# Lab notebook: a minibinder against a DUF3786 domain protein

## The site and the starting design

The target was a DUF3786 domain-containing protein from Aspergillus; the sequence shown may be one domain of it. The site posed a mixed chemical problem. A target strand, T3 to I8, offered its backbone for pairing. Around it lay greasy and aromatic target side chains (W11, I14, V37, F156, V160, L164), and among those sat charges: D4, D44 and E161 negative, R9 and R167 positive. A binder had to pair with the strand, cover the grease and leave no charge badly matched.

Every structure and every binding outcome below was computed; nothing was measured, and whether any of these designs really binds is unknown.

Target sequence: MSTDLYTIRAWEQISYLCPQSSQDHVREVWNLILKPVFPHVSIDGEFFTVTNEDDQDRFPQIAVANPIGRFPTVPLFKVYCIGFPAPDTDMWKELEDAVQLDLLEASSLLEGKPRASLFAAIAIGPLVRFYRLDEEDYFCYVEYRDRDAYDIHRDFNVIVEHLLQIRGAMA

Starting 72-residue minibinder: NNNRYPVFAIHEDKDGTIKLVRADVTKNDDGSLDIEITIKDVDTQEETIKYYTLEGSDDLDDIEEVILEALQ

Co-folded model of the target and the binder:
């Protein structure tokens, strides 16, 4: 029976992730999570790319795209990686506003109907929140079990389930 | 650096069924590993727990072989 097993191989790096972790460490951890969840080759012929983006003055990003899908050049999911020292005290709101603008810019590149949703995650140290810009450009949290924020150590299984839901929506 | 750590895996079979696998690995003083494998079907949310012991190896490839056995 042909099967795929995708192992997250860097649990040690994940276990050391903390609020004082650098941006590079946060991005390294998220690359190690995302690549198994969004594999480059799968049995069903689905194809994902997980690529670091170091664009100008932006926070380090990881872009996830389906190059054989309907929008092959548009990363439908991005993870924004923020480390220590963290920005100012209301840093979630400032980041969410910036991410919303980035998603709106990306949405202008989508063609055809129905339009796809765009997804984002903001990871600050061990914490993560998930977001969606829907087909009508409404920006909101992606709620799961009435929560909008997760801790990578406490909630790792829930985070992976959430990522799999995003993977399914990117089809 | 505890003697206990998780290994996470995602298994996808040819009919599209996805299972989340958590292997909780405990290193014993004699060098053997006790492995508790929890398998969760993403669609049904059903969980299965299986237990294994390995002698003297914490190579990830050996742990992956145990995970594949547990999935059968």
């Amino acid at each position: 029976m042909s099967t795929d097993l995708y192992t997250i191989r860097a649990w040690e790096q994940i276990s050391y992730l903390c609020p004082q972790s650098s941006q590079d460490h946060v991005r390294e951890v998220w690359n190690l999570i995302l690549k198994p969840v969004f594999p480059h080759v799968s049995i069903d012929g689905e194809f994902f790319t997980v690529t670091n983006e170091d664009d100008q003055d932006r926070f380090p990003q990881i872009a996830v795209a389906n190059p054989i899908g309907r929008f092959p050049t548009v990363p439908l999911f991005k993870v924004y990686c923020i480390g220590f020292p963290a920005p100012d005290t209301d840093m979630w709101k400032e980041l969410e506003d910036a991410v919303q603008l980035d998603l709106l810019e990306a949405s202008s590149l989508l063609e055809g109907k129905p339009r796809a949703s765009l997804f984002a995650a903001i990871a600050i140290g061990p914490l993560v929140r998930f977001y969606r810009l829907d087909e009508e450009d409404y920006f909101c949290y992606v709620e799961y079990r009435d929560r909008d924020a997760y801790d990578i150590h406490r909630d790792f299984n829930v985070i992976v389930e959430h990522l799999l839901q995003i993977r399914g929506a990117m089809a | 650096n505890n003697n206990r750590y998780p290994v996470f895996a995602i298994h996808e079979d040819k009919d599209g069924t996805i299972k989340l696998v958590r292997a909780d690995v405990t290193k014993n003083d004699d060098g053997s590993l006790d492995i508790e494998i929890t398998i969760k079907d993403v669609d049904t949310q059903e969980e299965t727990i299986k237990y294994y012991t390995l002698e003297g190896s914490d190579d990830l490839d050996d742990i992956e072989e145990v995970i594949l056995e547990a999935l059968q």

In the starting model, the binder's first strand ran along the target strand. Binder F8, I10 and E12 made backbone H-bonds with target I8, Y6 and D4. Binder I18, L20 and K40, on neighboring strands, faced target L164 and E161, while one face of the binder's helix (L60, E64, I67, L68) covered target L5, T7 and R9. This design was the first template, meaning the best design so far.

## Trial 1: H11G with I18V

Two edits were made together. H11, on the first strand, H-bonded to target T3 and packed against T3 and L5. I18, on the second strand, packed against target L164. Of the two, the template and the H11G, I18V variant, the better predicted binder was the template, which therefore stayed. The variant's model was too uncertain to read its contacts. Both edits remove side-chain bulk, so lost coverage is a plausible reason, but the pair cannot be split.

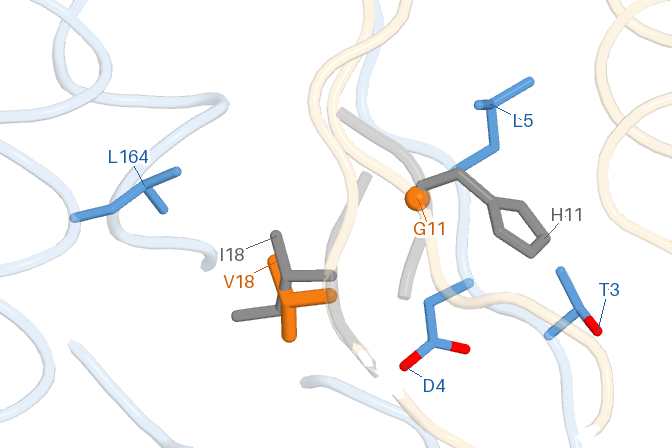
Close-up of H11G and I18V near target T3, D4, L5 and L164, with the old side chains gray, the new ones orange and the target's residues blue. Only one of the repeated predictions is pictured each time, with dashes for its possible hydrogen bonds; a bond that most other predictions lack is treated as absent in the text.

## Trial 2: F8W

F8 sat mid-strand, its backbone H-bonded to target I8 and its ring against I8, W11 and F156. F8W was predicted to leave a stronger binder, and it became the new template. W8 kept the backbone H-bond and all three packing partners, and added an H-bond to target N157. Nearby, I10 now reached L164 and L20 reached V160, though H11 lost its H-bond to T3 and L20 its packing on E161. The likely reason is that the larger aromatic ring, which also carries an N–H, suits a pocket that is greasy with a polar edge.

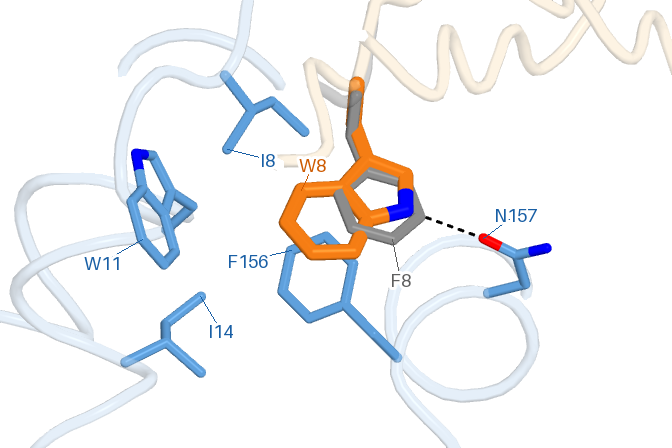
Close-up of F8W among target I8, W11, I14, F156 and N157.

## Trial 3: E12D

E12, near the end of the first strand, H-bonded through its backbone to target D4 and formed a salt bridge with target R167. It also packed on I43 and sat close to D44, a like charge. When E12D was modeled, the complex with the target was predicted to be stabilized, and the edit was carried forward. D12 kept the backbone H-bond and the salt bridge, while the I43 packing and the close approach to D44 were gone. Elsewhere, binder D61 gained a salt bridge with target R9. The shorter acid probably helped by easing repulsion from D44 without giving up R167.

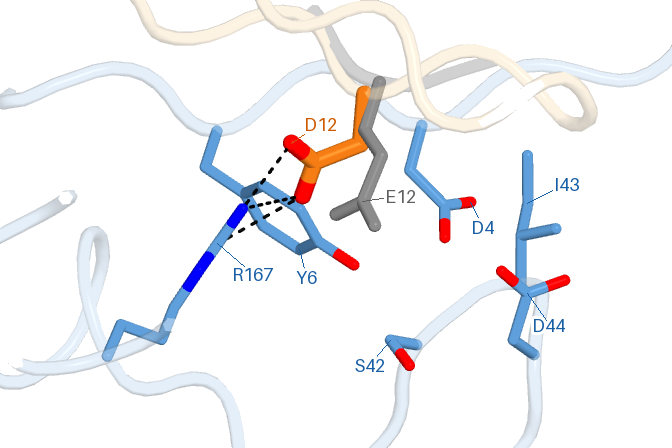
Close-up of E12D near target D4, Y6, S42, I43, D44 and R167.

## Trial 4: L68A

L68, on the helix, packed against target L5. Binding to the target was what the model examined for the L68A variant, and the predicted result was parity with the template, which was kept. A68 made only slight contact with L5, and binder H11 also lost its packing there. Other helix residues still covered L5, which may be why trimming this one cost so little.

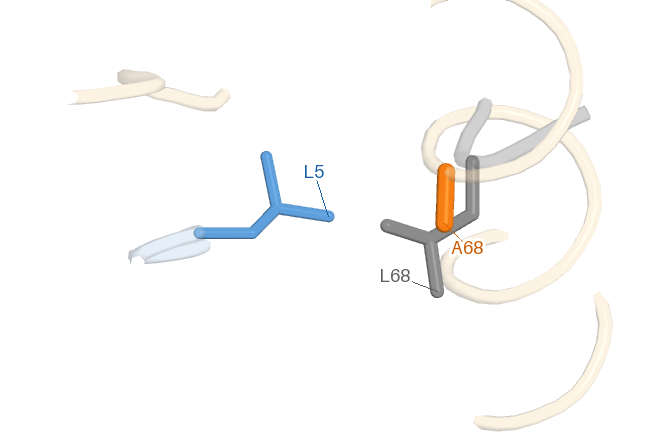
Close-up of L68A beside target L5.

## Trial 5: D13L

D13, following the first strand's main contacts, made only marginal contact with target T3. The D13L variant was predicted to lose a great deal of affinity for the target, so the template stood. No trustworthy pose emerged from which to read the new contacts. So slight an original contact does not explain so large a loss; the cause may lie within the binder itself, but the contacts cannot show it.

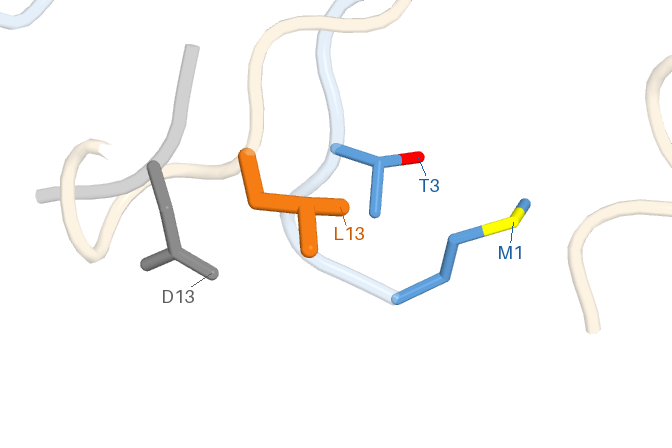
Close-up of D13L near target M1 and T3.

## Trial 6: L68K

This trial returned to L68 and its packing on target L5, now replacing the leucine with a long, charged side chain. Summary for L68K: a neutral change by prediction, not carried forward. K68 still packed on L5, although H11 again lost its contact with that residue. Lysine's long carbon chain can lie against a greasy neighbor while its charge reaches toward water, which would fit the result.

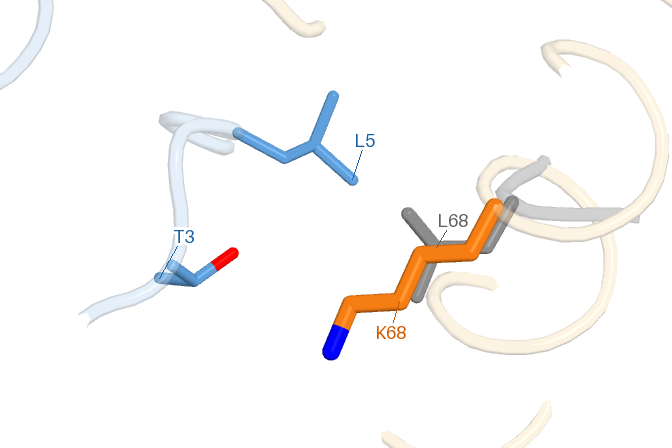
Close-up of L68K near target T3 and L5.

## Trial 7: I10K with D61N

Two edits were again combined. I10, central in the first strand, H-bonded through its backbone to target Y6 and packed on V37 and V160. D61, on the helix, held the salt bridge with target R9. Of the two designs, the template was predicted to be the better binder, by a wide margin, and it was retained. The variant's pose was not reliable enough to give contacts. Lysine's charge suits a greasy pocket poorly, and asparagine cannot form the salt bridge, but this trial alone could not apportion the loss.

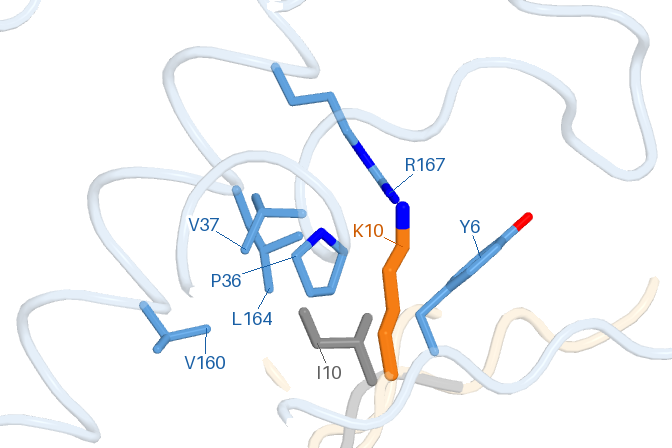
Close-up of I10K, with the variant laid onto the earlier design's pose, near target Y6, P36, V37, V160, L164 and R167.

## Trial 8: A9L

A9 lay between W8 and I10 on the strand, its small side chain against target L5 and T7. A9L was predicted to leave a much weaker binder, and the template was unchanged. The model gave no dependable view of L9's contacts. The likely problem is size: leucine is greasy enough for L5, but there may be no room for it where the two strands lie close.

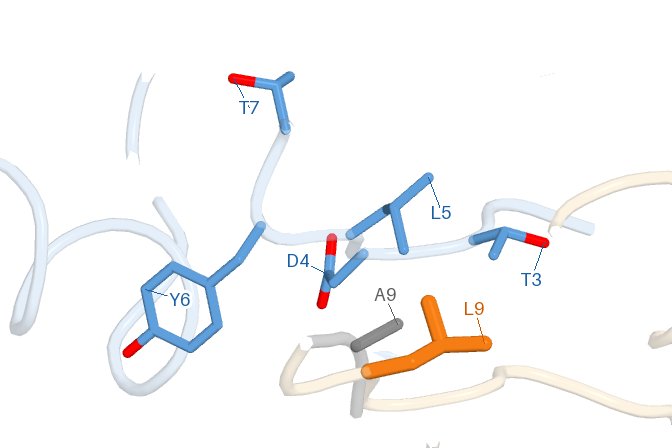
Close-up of A9L near target T3, D4, L5, Y6 and T7.

## Trial 9: E64A with I67W

Both edits fell on the helix. E64 H-bonded to target T7 and formed a salt bridge with R9; I67 packed on L5. When E64A and I67W were modeled together, the complex was predicted to be strongly destabilized, and neither edit was kept. The new contacts could not be read with confidence. Alanine cannot replace glutamate's charge, and tryptophan is far bulkier than isoleucine; either could be to blame, and no trial separated them.

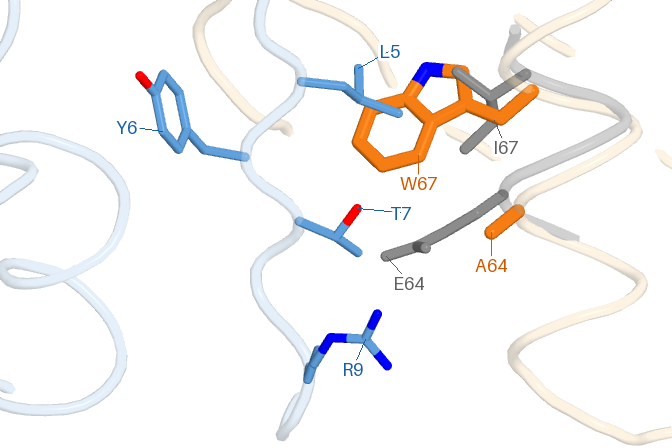
Close-up of E64A and I67W, with the variant laid onto the earlier design's pose, near target L5, Y6, T7 and R9.

## Trial 10: L68F

L68 was edited once more, this time to an aromatic residue; the leucine's contact was still its packing on target L5. For the L68F variant, predicted binding was on a par with the template, which remained in place. F68 packed on L5 just as leucine had. With the contact unchanged, a level result is unsurprising.

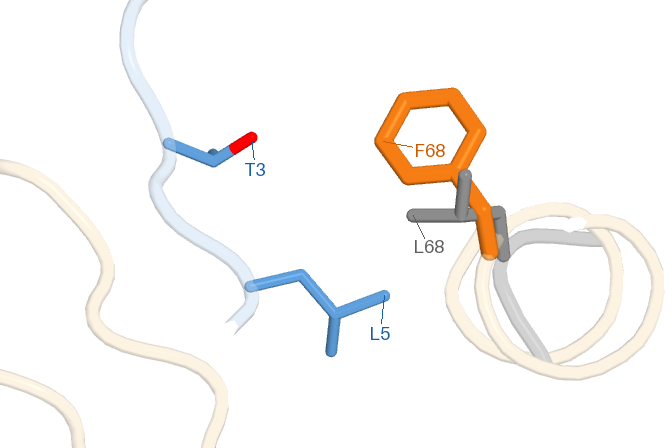
Close-up of L68F near target T3 and L5.

## Trial 11: W8T

W8 H-bonded through its backbone to target I8 and packed on I8, W11, F156 and N157. Threonine is much smaller and not aromatic. The W8T variant was predicted to keep the affinity of the template, and the tryptophan stayed. T8 held the backbone H-bond but packed only on F156. Contacts also vanished elsewhere: H11 with L5, L20 with N157, and an H-bond from Q45 to E161. So much lost contact with no predicted penalty is not explained by the model, and it tempers any claim that the large ring is essential.

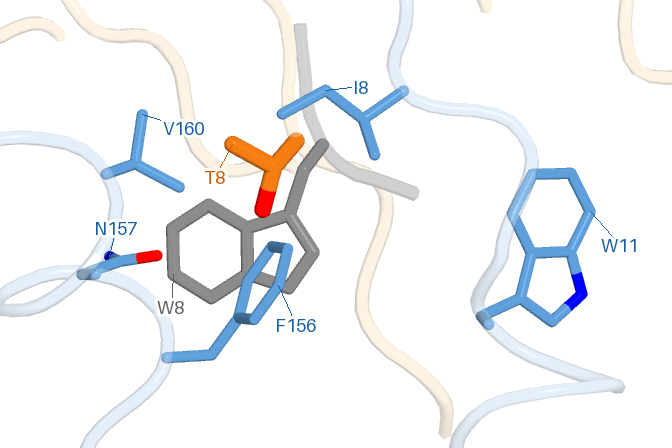
Close-up of W8T near target I8, W11, F156, N157 and V160.

## Trial 12: I10K

Here the edit at I10 was made alone, with D61 left intact. The isoleucine's role was as before: a backbone H-bond to target Y6 and packing on V37 and V160. Summary for I10K: a severe setback by prediction, and the template held. The binder settled in a different pose, with K10 against target L104, away from the original site. A charged side chain probably could not be buried comfortably among valines. The edit was damaging without D61N, whose own effect stayed unknown.

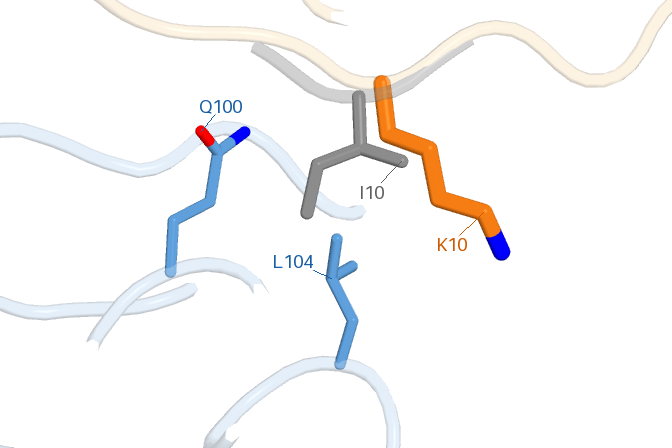
Close-up of I10K, with the old binder laid onto the new pose, near target Q100 and L104.

## Trial 13: L71E

L71, near the end of the helix, only grazed target L5. Of the template and the L71E variant, the template was predicted to be much the better binder, so it was kept. E71 had no steady contact with the target, and the Q45 H-bond to E161 was lost. These small changes do not account for the size of the drop.

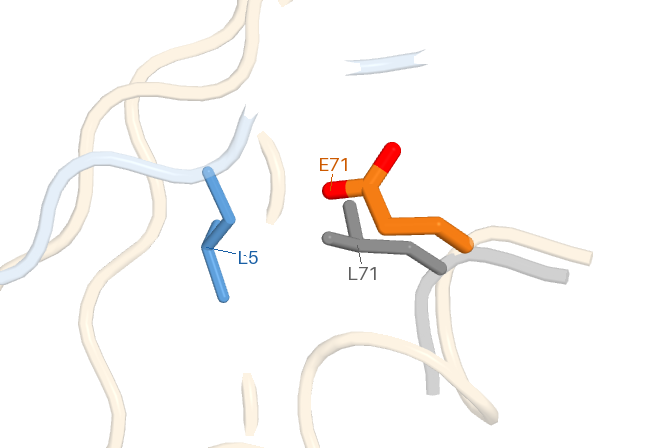
Close-up of L71E near target L5.

## Trial 14: A9E

A9, still packed against target L5 and T7, was next replaced by a long acid. A9E was predicted to leave a far weaker binder, and alanine was retained. Again the pose was too doubtful to yield contacts. As with leucine at this position, excess size is the simplest explanation; the added charge may have contributed.

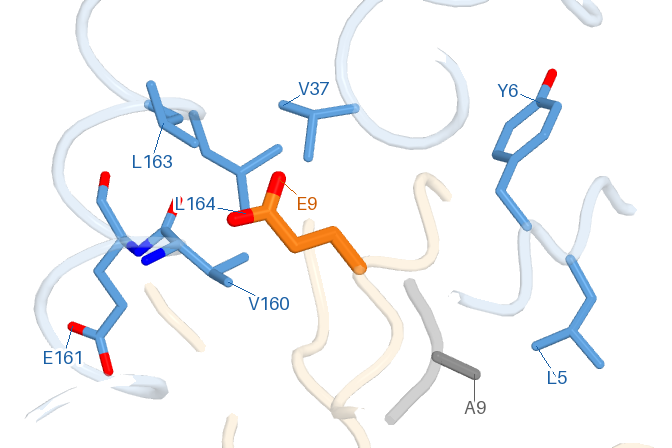
Close-up of A9E, with the variant laid onto the earlier design's pose, near target L5, Y6, V37, V160, E161, L163 and L164.

## Trial 15: P6I with L60V

Two edits were made together. P6, at the start of the first strand, packed on target W11; L60, on the helix, packed on R9. When P6I and L60V were modeled, the complex was predicted to be stabilized, and both edits entered the template. I6 still packed on W11 and V60 on R9, so these contacts do not explain the gain. Isoleucine and valine both favor strands, which might help at position 6, but credit cannot be divided between the edits.

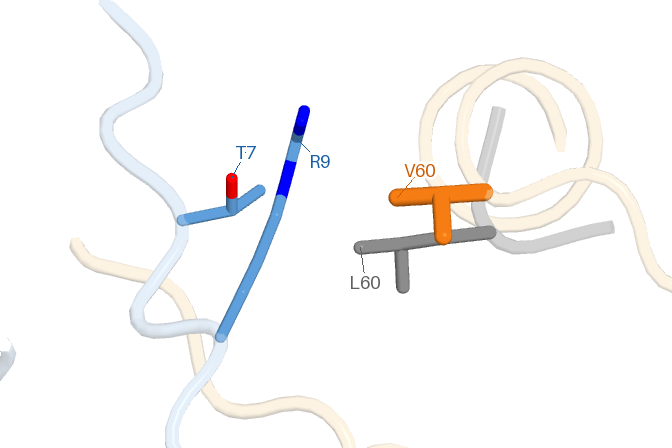
Close-up of L60V near target T7 and R9.

## The final design

The best design overall was the one from this last trial, carrying P6I, F8W, E12D and L60V. It was predicted to bind far better than the start, with a confidently modeled interface.

Final design: NNNRYIVWAIHDDKDGTIKLVRADVTKNDDGSLDIEITIKDVDTQEETIKYYTLEGSDDVDDIEEVILEALQ

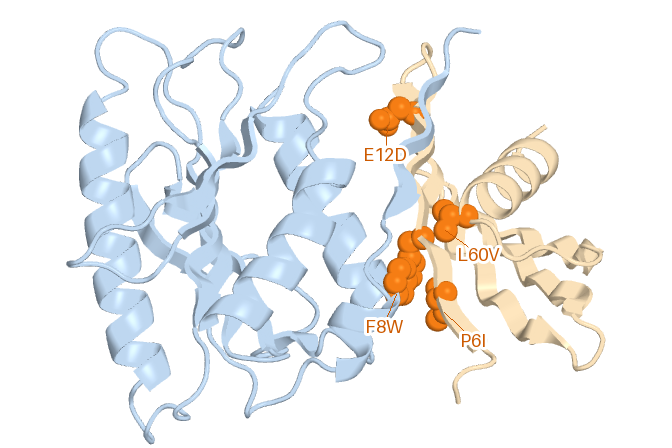
The whole final complex, with the target pale blue, the binder pale orange and the side chains that differ from the start shown as orange spheres.

## What this target wants from a binder

The predictions favor a binder strand paired with target T3 to I8, with backbone H-bonds from positions 8, 10 and 12. Position 10 needs a greasy side chain for V37, V160 and L164; lysine there was heavily penalized, even alone. Position 9 wants something small, since both leucine and glutamate were predicted to do great harm.

At position 12, a short acid looks best: it reaches R167 and stays clear of D44. At position 8, tryptophan was favored over phenylalanine, yet threonine matched it, so the aromatic ring is a reasonable choice rather than a proven need. Isoleucine at 6 and valine at 60 are favored only as a pair.

On the helix, E64 answers R9 and T7 while I67 covers L5. Changing both was costly, so keeping both is the cautious course. The same caution applies to H11 and I18, which were also tested only together. Position 68 is forgiving: leucine, alanine, lysine and phenylalanine all came out about even.

What to avoid, then, is charge at position 10 and bulk at position 9. D13 and L71 are also best left alone, at least against the leucine and glutamate tried there: they hardly touch the target, yet changing them was predicted to be very costly, for reasons the contacts do not reveal.